Client: The target is the addiction module toxin RelE from Coriobacteriales, possibly just one domain of it: MHSCAVVYSPLALQDLDDIWDYIAVEQDNPAAAERIAEGILARIDLLSSFPESGTPLSSIYPLRSDYRFVVCGNYLAFYRFHQKVYIDRVLHRKRDYLQILLAK

The starting binder is this nanobody: QVQLQESGGGLVQAGGSLRLSCAASEHTSSLRVVGWFRQAPGKEREFVAAIRLSSGYTYYADSVKGRFTISRDNAKRTQYLQMSSLKPEDTAVYYCAAGNGPTLYFPKGDADYWGQGTQVTVSS

Predicted complex (target, then binder):
Amino acid sequence: MHSCAVVYSPLALQDLDDIWDYIAVEQDNPAAAERIAEGILARIDLLSSFPESGTPLSSIYPLRSDYRFVVCGNYLAFYRFHQKVYIDRVLHRKRDYLQILLAK
Amino acid sequence: QVQLQESGGGLVQAGGSLRLSCAASEHTSSLRVVGWFRQAPGKEREFVAAIRLSSGYTYYADSVKGRFTISRDNAKRTQYLQMSSLKPEDTAVYYCAAGNGPTLYFPKGDADYWGQGTQVTVSS
């Protein structure tokens, strides 16, 4: 497959807004917010050509999961690939992301 | 579908003021950024101003900073562009724009929805 669609969940879009708002507003650094957000989006865009290039979550933790992730600086983009790339969350690497991803 | 309707354009003398309004035909909780672009004859469409709905953060093109102010009335689903100290160079068709995709800001991203445009003409 040479290119596939990348679809962002509502929560992933909110995660990106939260990241941008934290840096631009709380840290008063809109230039850094723009650069970091662009970097995250650019890294995720590569998945349209290389949808299986992310690290399977099951390769790191002893759990059954179809999640994969890619590293975007200090952030992780968690996704699943089922004909399309579904971006489920974009979370800081130091957060308790397993609880966030696997909690109901 | 979101449909955007601009109003408030017109003819104004240099140094004057004008207020543009843009209302959405229906509310959608998925909108994340709203704003304004403009296009002068023979030029490409350029970013003017935007407001991020989650934070209320506003940002402007350098050419309009200090002269234009964007604001939003969420209850009315309406954004406003207050234009002051207008110059002949501000003459353009002004387009209301909105986005709900992955793009976090208009200056480098595309808008998902566009209005039909309203003409602003600034005479010298």

How does it sit?

Consultant: Every structure and outcome here is computed by a model, with no binding measured. Numbering runs sequentially along each chain, without an antibody scheme.

The nanobody lies against a helical surface. Its CDR1 residue Arg32 touches target Leu13 and forms a salt bridge with Asp17. In CDR2, Arg52 pairs with target Asp17 and Asp21 and rests on Trp20, Ser54 and Ser55 hydrogen-bond to Asp21, and Tyr57 meets Val25. In CDR3, Pro102 touches target Tyr8, Leu104 covers Leu16 and Ala37, Tyr105 contacts Trp20 and hydrogen-bonds to Glu38 and the Glu34 backbone, and Lys108 leans on Glu34.

Client: What happens in a binder mutant with Val34 to Met, Leu104 to Phe and Asp110 to Lys?

Consultant: Predicted binding is about the same, so the starting design remains the running best. Phe104 keeps leucine's contacts and adds target Trp20 and Leu41, but binder Tyr105 loses hold of Glu38, perhaps cancelling the gain. Positions 34 and 110 make no steady contact before or after.

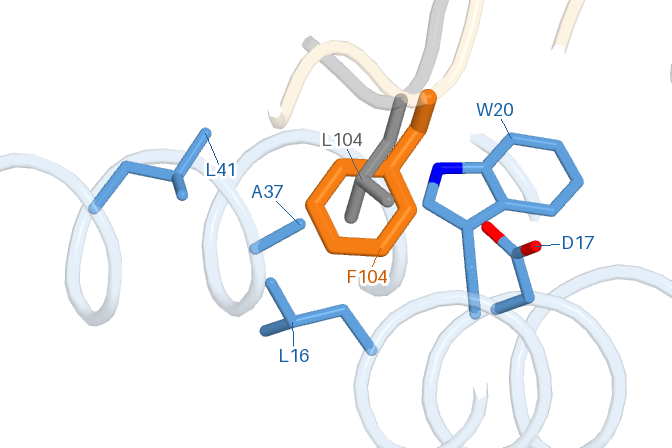
Leu104 to Phe near target Leu16, Trp20, Ala37 and Leu41, with the old side chain gray, the new one orange and target residues blue. Throughout, dashed lines are the polar contacts of just the one model drawn; the discussion ignores those that don't recur across predictions.

Client: What about Pro102 to Phe, Leu104 to Met and Lys108 to Val, all in CDR3?

Consultant: That mutant is predicted to bind worse. The original residues touched target Tyr8, Leu16, Ala37 and Glu34, but the model cannot place the mutant reliably, so there are no new contacts to explain the decline.

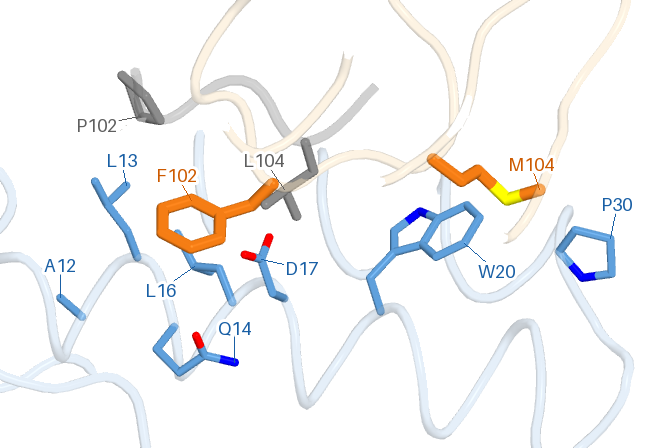
Pro102 to Phe and Leu104 to Met, overlaid on the earlier pose near target Leu13, Leu16 and Trp20.

Client: And Leu53 to Trp, Leu104 to Phe, Tyr105 to Glu and Pro107 to Ile?

Consultant: The modelled interaction gets much stronger, and this becomes the running best. The pose shifts. Phe104 lies against target Trp20, Ala37 and Leu41, and Ile107 reaches Trp20, where proline had no steady contact. Glu105 trades tyrosine's contacts for Leu41, while position 53 stays off the target.

Binder Thr103 gains side-chain and backbone hydrogen bonds to target Asp17, although Ser55 loses Asp21 and Pro102 leaves Tyr8. Covering hydrophobic surface beside those new bonds plausibly helps, but Phe104 brought no net gain earlier, so the credit belongs to the combination.

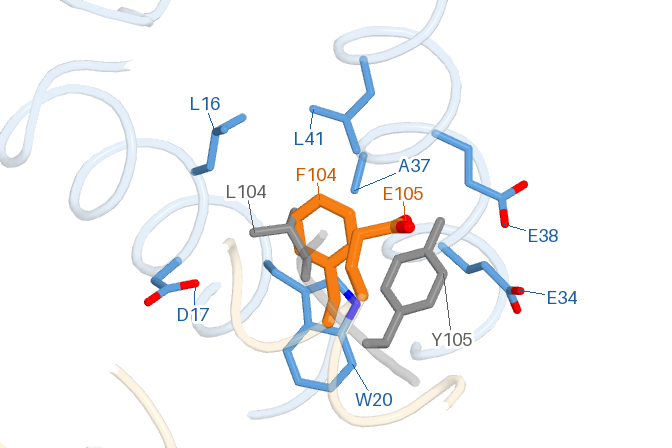
Leu104 to Phe and Tyr105 to Glu near target Trp20, Glu34, Ala37, Glu38 and Leu41.

Client: From there, how do Arg52 to His, Pro102 to Tyr and Thr103 to Tyr fare?

Consultant: By the model, the mutant is far less likely to bind, and its position is uncertain. Arg52 paired with target Asp17 and Asp21, Pro102 touched Leu13, and Thr103 bonded to Asp17. A mostly neutral histidine and two bulky rings probably fit that arrangement poorly.

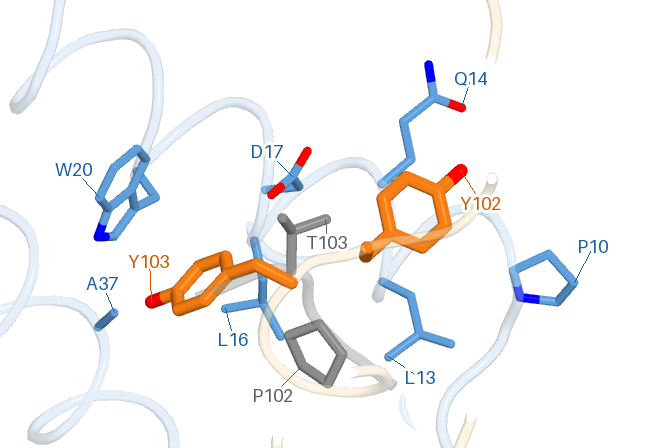
Pro102 to Tyr and Thr103 to Tyr near target Leu13, Leu16 and Asp17.

Client: What of Glu105 to Ser, Lys108 to Tyr and Asp110 to Lys?

Consultant: This mutant is predicted to bind better and takes over as the running best. Tyr108 exchanges lysine's salt bridge with target Glu38 for a hydrogen bond to Trp20 and packing against Glu34. Ser105 only grazes Leu41, which glutamate packed against, and binder Phe104 picks up Leu16. Position 110 still has no steady partner, though removing two negative charges may suit this acidic surface.

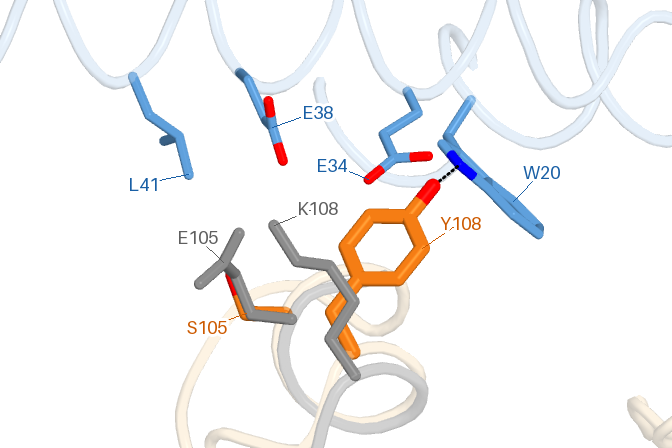
Lys108 to Tyr and Glu105 to Ser near target Trp20, Glu34, Glu38 and Leu41.

Client: Suppose we make Tyr57 to Phe, Tyr59 to Leu and Phe104 to Tyr.

Consultant: Predicted binding is much worse, and no dependable pose emerges. Tyr57 only brushed the target, but Tyr59 lay against Trp20 and hydrogen-bonded to Asp21, a bond leucine cannot make. Tyr104 would also bring a hydroxyl into the hydrophobic patch that phenylalanine filled. Either could matter.

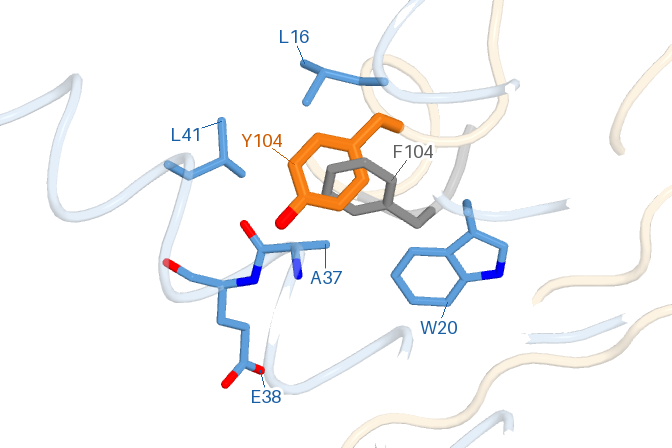
Phe104 to Tyr near target Leu16, Trp20, Ala37 and Leu41.

Client: How about Gly101 to Asp, Ser105 to Glu and Ile107 to Val?

Consultant: The modelled interaction weakens sharply, leaving the pose unresolved. Gly101 and Ser105 barely reached target Leu13 and Leu41, while Ile107 rested on Trp20. Added negative charge or valine's shorter reach may hurt, though Glu105 was tolerated in an earlier running best.

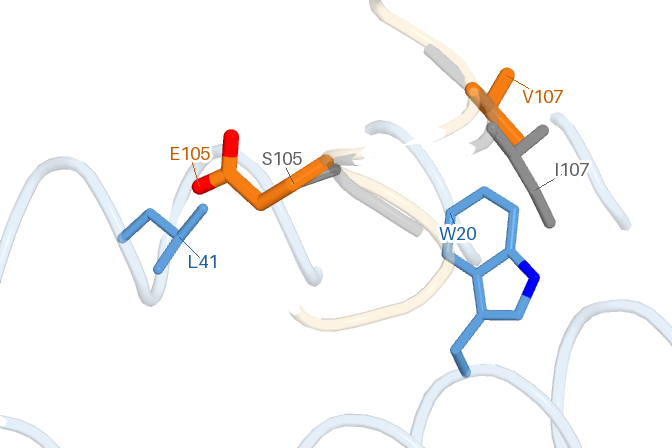
Ser105 to Glu and Ile107 to Val near target Trp20 and Leu41.

Client: What do Arg32 to Leu, Phe104 to Gly and Tyr108 to His do?

Consultant: They make binding far less likely, by the model, which finds no convincing placement. Leucine cannot replace Arg32's salt bridge with target Asp17, glycine has no side chain to fill the patch by Leu16 and Ala37, and histidine may miss Tyr108's bond to Trp20. These possible costs cannot be separated.

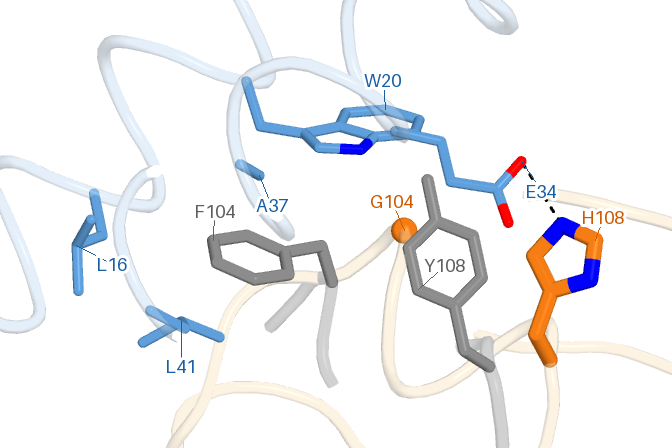
Phe104 to Gly and Tyr108 to His near target Leu16, Trp20, Glu34 and Ala37.

Client: And Tyr57 to Ile, Tyr59 to Gly and Tyr108 to Pro?

Consultant: The mutant is predicted to bind far worse. Binder Tyr59 and Tyr108 both touched target Trp20, and each supplied a hydrogen bond, whereas Tyr57 was peripheral. Losing both rings around the tryptophan is a plausible cause, but there is no trustworthy pose to check.

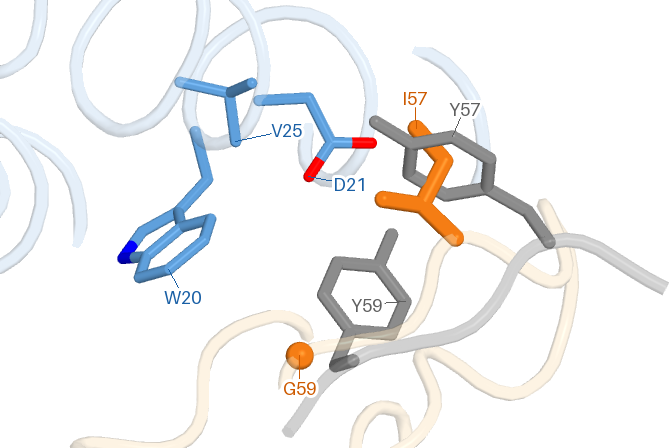
Tyr59 to Gly and Tyr57 to Ile near target Trp20, Asp21 and Val25.

Client: What follows from Tyr57 to Asp, Thr103 to Asn and Tyr108 to Lys?

Consultant: The modelled interaction gets much weaker. Asp57 puts a negative charge close to target Asp21, where repulsion is likely. Asn103 keeps the backbone bond to Asp17 but loses threonine's side-chain bond. Lys108 forms a salt bridge with Glu34, yet gives up Trp20, and binder Ile107 loses that contact too.

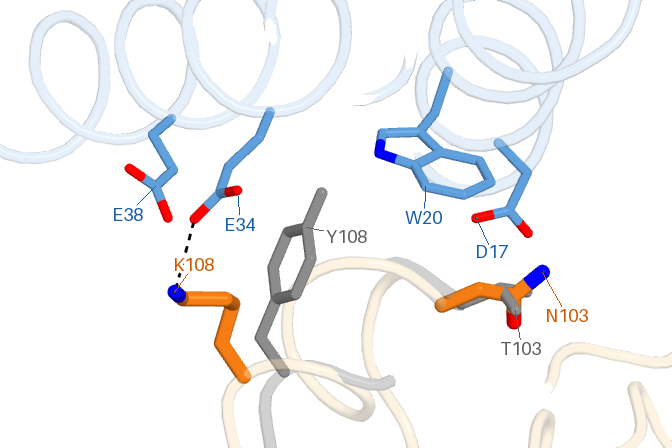
Tyr108 to Lys and Thr103 to Asn near target Asp17, Trp20 and Glu34.

Client: Take Arg32 to Asn, Asn100 to Leu and Phe106 to Leu.

Consultant: Binding is predicted to be much worse. Asn32 still touches target Leu13, but offers Asp17 only a neutral hydrogen bond in place of a salt bridge. Binder Tyr59 also stops packing against Trp20 and Asp21. Position 100 still skims Leu13 and position 106 stays clear of the target, so the lost charge is a reasonable suspect.

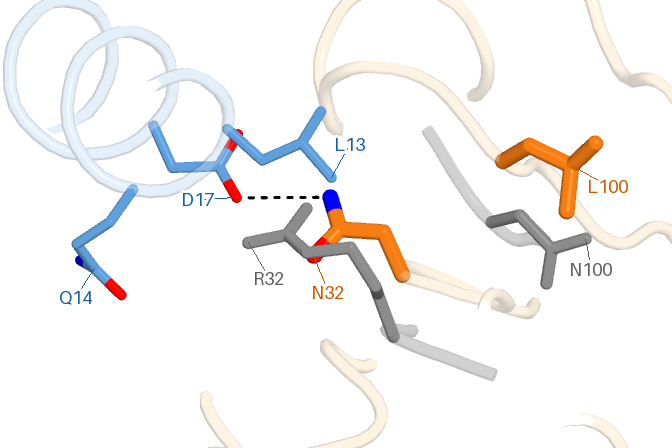
Arg32 to Asn and Asn100 to Leu near target Leu13, Gln14 and Asp17.

Client: What about Thr103 to Leu, Phe104 to Tyr and Ser105 to Gly?

Consultant: By the model, this mutant is much less likely to bind, and it has no settled pose. Leucine lacks the hydroxyl that Thr103 offered target Asp17, while Tyr104 again adds one at the hydrophobic patch. Ser105 had little contact to lose, though glycine could loosen the loop.

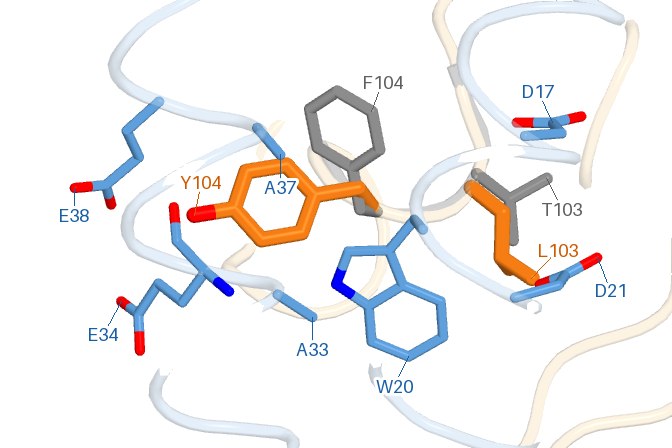
Phe104 to Tyr and Thr103 to Leu, overlaid on the earlier pose near target Asp17, Trp20 and Ala37.

Client: And Arg52 to Asn, Pro102 to Met and Ser105 to Gln?

Consultant: The modelled interaction gets weaker. Asn52 keeps a hydrogen bond to target Asp17, but arginine's salt bridges to Asp17 and Asp21 disappear. Met102 adds Leu41 to proline's Leu13 and Leu16, and Gln105, like serine, hardly reaches Leu41. Elsewhere, binder Arg32 gains Gln14 and Tyr57 settles against Asp21, but Tyr59 and Ile107 slip off Trp20, and Phe104 off Leu16. The losses apparently outweigh the gains.

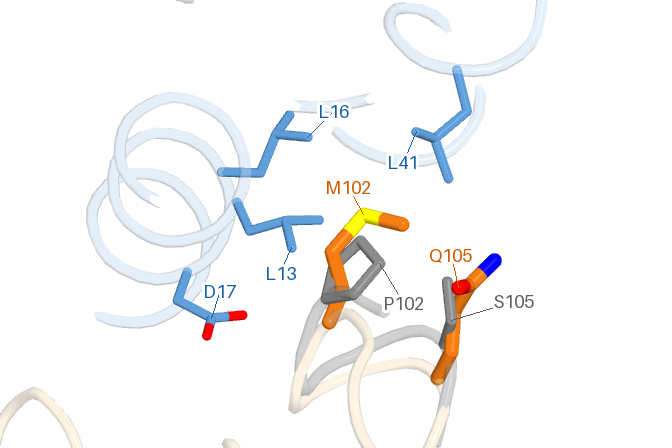
Pro102 to Met and Ser105 to Gln near target Leu13, Leu16 and Leu41.

Client: How do Ser29 to Asp, Val34 to Met and Asn100 to Leu turn out?

Consultant: The mutant is more likely to bind, by the model, and becomes the running best. The contacts do not explain why: CDR1 positions 29 and 34 have no steady partner, and Leu100 grazes target Leu13 as asparagine did. An effect on loop shape is possible but unproven.

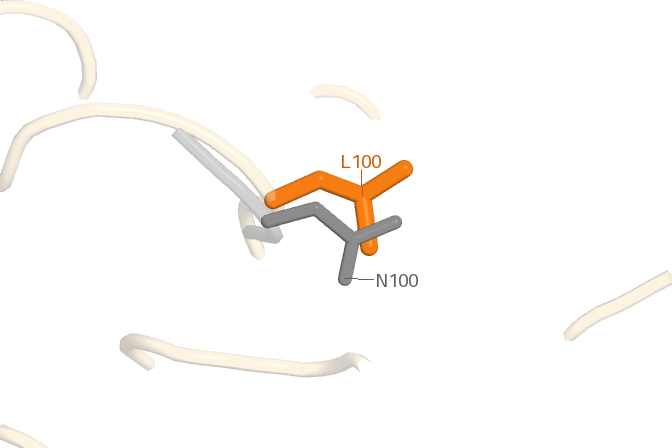
Asn100 to Leu, with no target residue near enough to be drawn.

Client: On that design, what about Tyr59 to Pro, Leu100 to Ala and Phe104 to Leu?

Consultant: Predicted binding drops steeply, and the model cannot position the nanobody with confidence. Proline removes Tyr59's ring and its bond to target Asp21, and may distort the strand. Leu104 would probably cover less of the hydrophobic patch, as in the starting design. Leu100 had only marginal contact to lose.

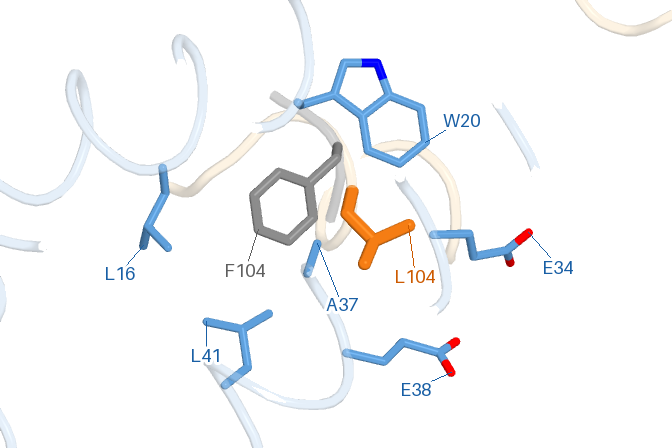
Phe104 to Leu near target Leu16, Trp20, Ala37 and Leu41.

Client: Consider Arg52 to Ser, Tyr57 to Ser, Pro102 to Glu and Tyr108 to Arg.

Consultant: That mutant is predicted to bind far worse. Ser52 loses arginine's links to target Gln14, Asp17 and Asp21, and Ser57 stays peripheral. Glu102 reaches Leu41 as well as Leu13 and Leu16, but places a charge among leucines. Arg108 swaps Trp20 and Glu34 for a salt bridge with Glu38.

Binder Ile107 also leaves Trp20, Phe104 trades Leu16 for Glu34 and Glu38, and Arg32 gains a bond to the Leu13 backbone. The new contacts seem poor compensation.

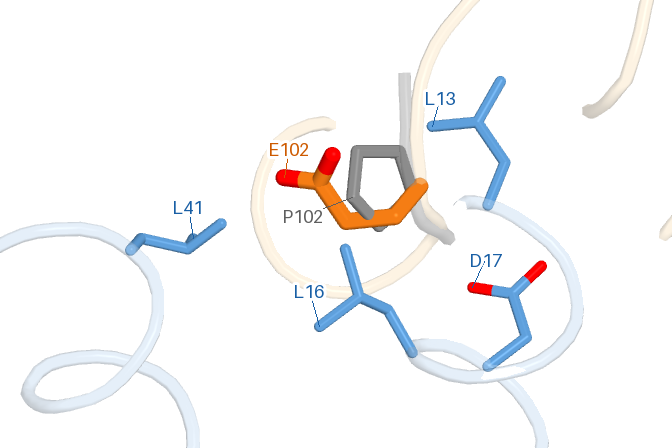
Pro102 to Glu near target Leu13, Leu16, Asp17 and Leu41.

Client: What happens with Arg32 to Asn, Arg52 to Lys and Phe104 to Trp?

Consultant: The modelled interaction becomes far weaker, with no reliable pose. Both arginines that paired with target Asp17 are gone, although lysine retains a charge. Tryptophan may also be too large for the space Phe104 occupied between Leu16, Trp20, Ala37 and Leu41.

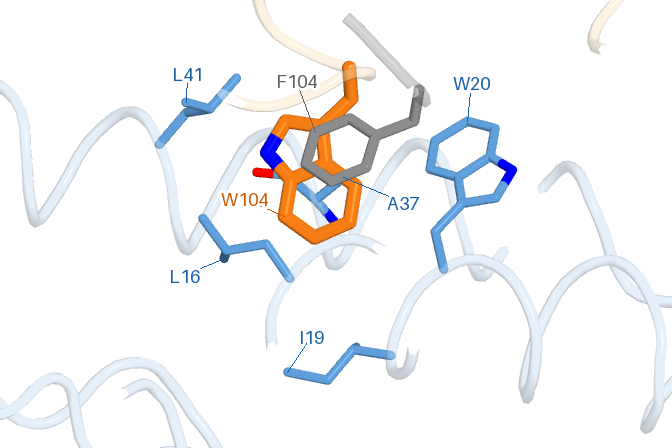
Phe104 to Trp near target Leu16, Trp20, Ala37 and Leu41.

Client: And Arg52 to Lys, Tyr59 to Asp, Phe104 to Met and Tyr108 to Glu?

Consultant: Binding is much less likely, by the model, and the pose is different. Lys52 still pairs with target Asp17 and Asp21, but Asp59 and Glu108 lose the tyrosines' contacts. Met104 retains only Trp20 from the hydrophobic patch, adding a backbone bond to Glu34. Replacing rings with acids probably suits this acidic face badly.

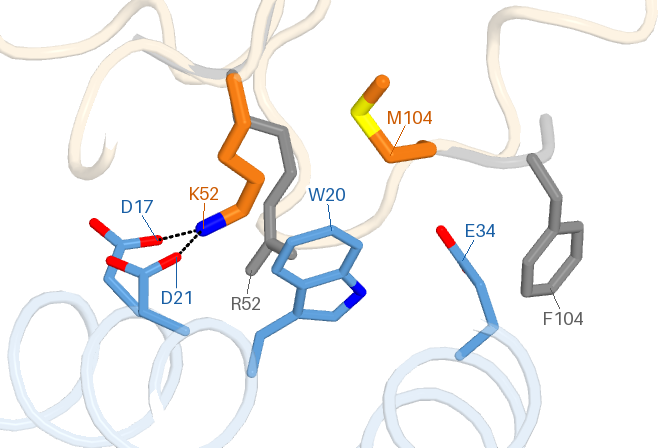
Phe104 to Met and Arg52 to Lys near target Asp17, Trp20, Asp21 and Glu34, with the old binder overlaid on the new pose.

Client: What about Arg32 to Tyr, Tyr59 to Asn and Thr103 to Arg?

Consultant: The mutant is predicted to bind much worse and cannot be placed with any certainty. Arg32 and Thr103 held target Asp17, and Tyr59 held Trp20 and Asp21. Moving the positive charge to position 103 apparently does not make up for altering all three.

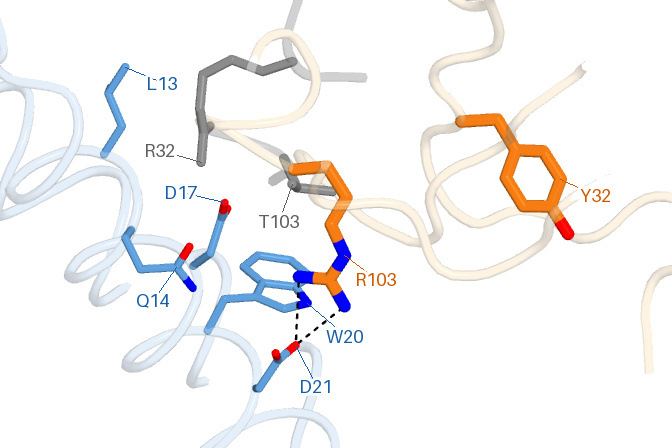
Thr103 to Arg and Arg32 to Tyr near target Leu13, Asp17 and Trp20.

Client: Which design is best overall?

Consultant: The one carrying Asp29, Met34, Trp53, Leu100, Phe104, Ser105, Ile107, Tyr108 and Lys110. It has a confidently modelled interface and is predicted to bind far better than the start: QVQLQESGGGLVQAGGSLRLSCAASEHTDSLRVMGWFRQAPGKEREFVAAIRWSSGYTYYADSVKGRFTISRDNAKRTQYLQMSSLKPEDTAVYYCAAGLGPTFSFIYGKADYWGQGTQVTVSS

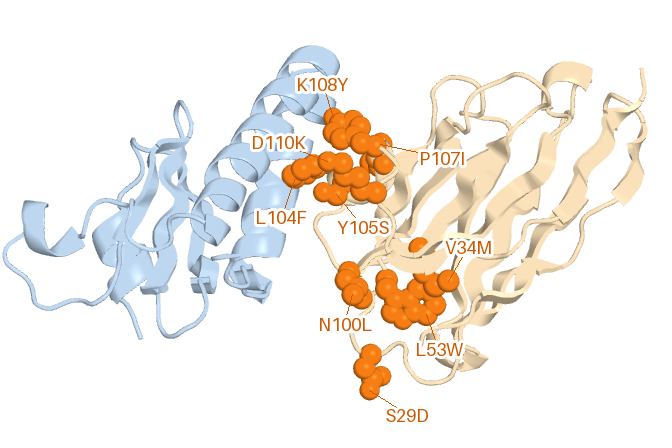
The final complex, with the target pale blue, the binder pale orange and side chains that differ from the start as orange spheres.

Client: So what does this target want from a binder?

Consultant: The predictions favor positive charges and hydrogen-bond donors facing its acids. Binder Arg32 and Arg52 pair with target Asp17, Arg52 also reaches Asp21 and Gln14, and the small, polar Thr103 bonds to Asp17. In the final design, Lys110 also pairs with target Glu38.

They also favor hydrophobic cover alongside. Binder Phe104 fills the patch of target Leu16, Trp20, Ala37 and Leu41, while Pro102 rests on Leu13 and Leu16. Binder Tyr59, Ile107 and Tyr108 surround target Trp20, with the tyrosines hydrogen-bonding to Asp21 and Trp20 respectively.

They disfavor removing the arginines' charge, putting acids at binder positions 57, 59 or 108, replacing Thr103 or Phe104, and giving up Trp20 contacts for a salt bridge nearby. Because the changes always came in groups, these preferences are inferences from the overall pattern.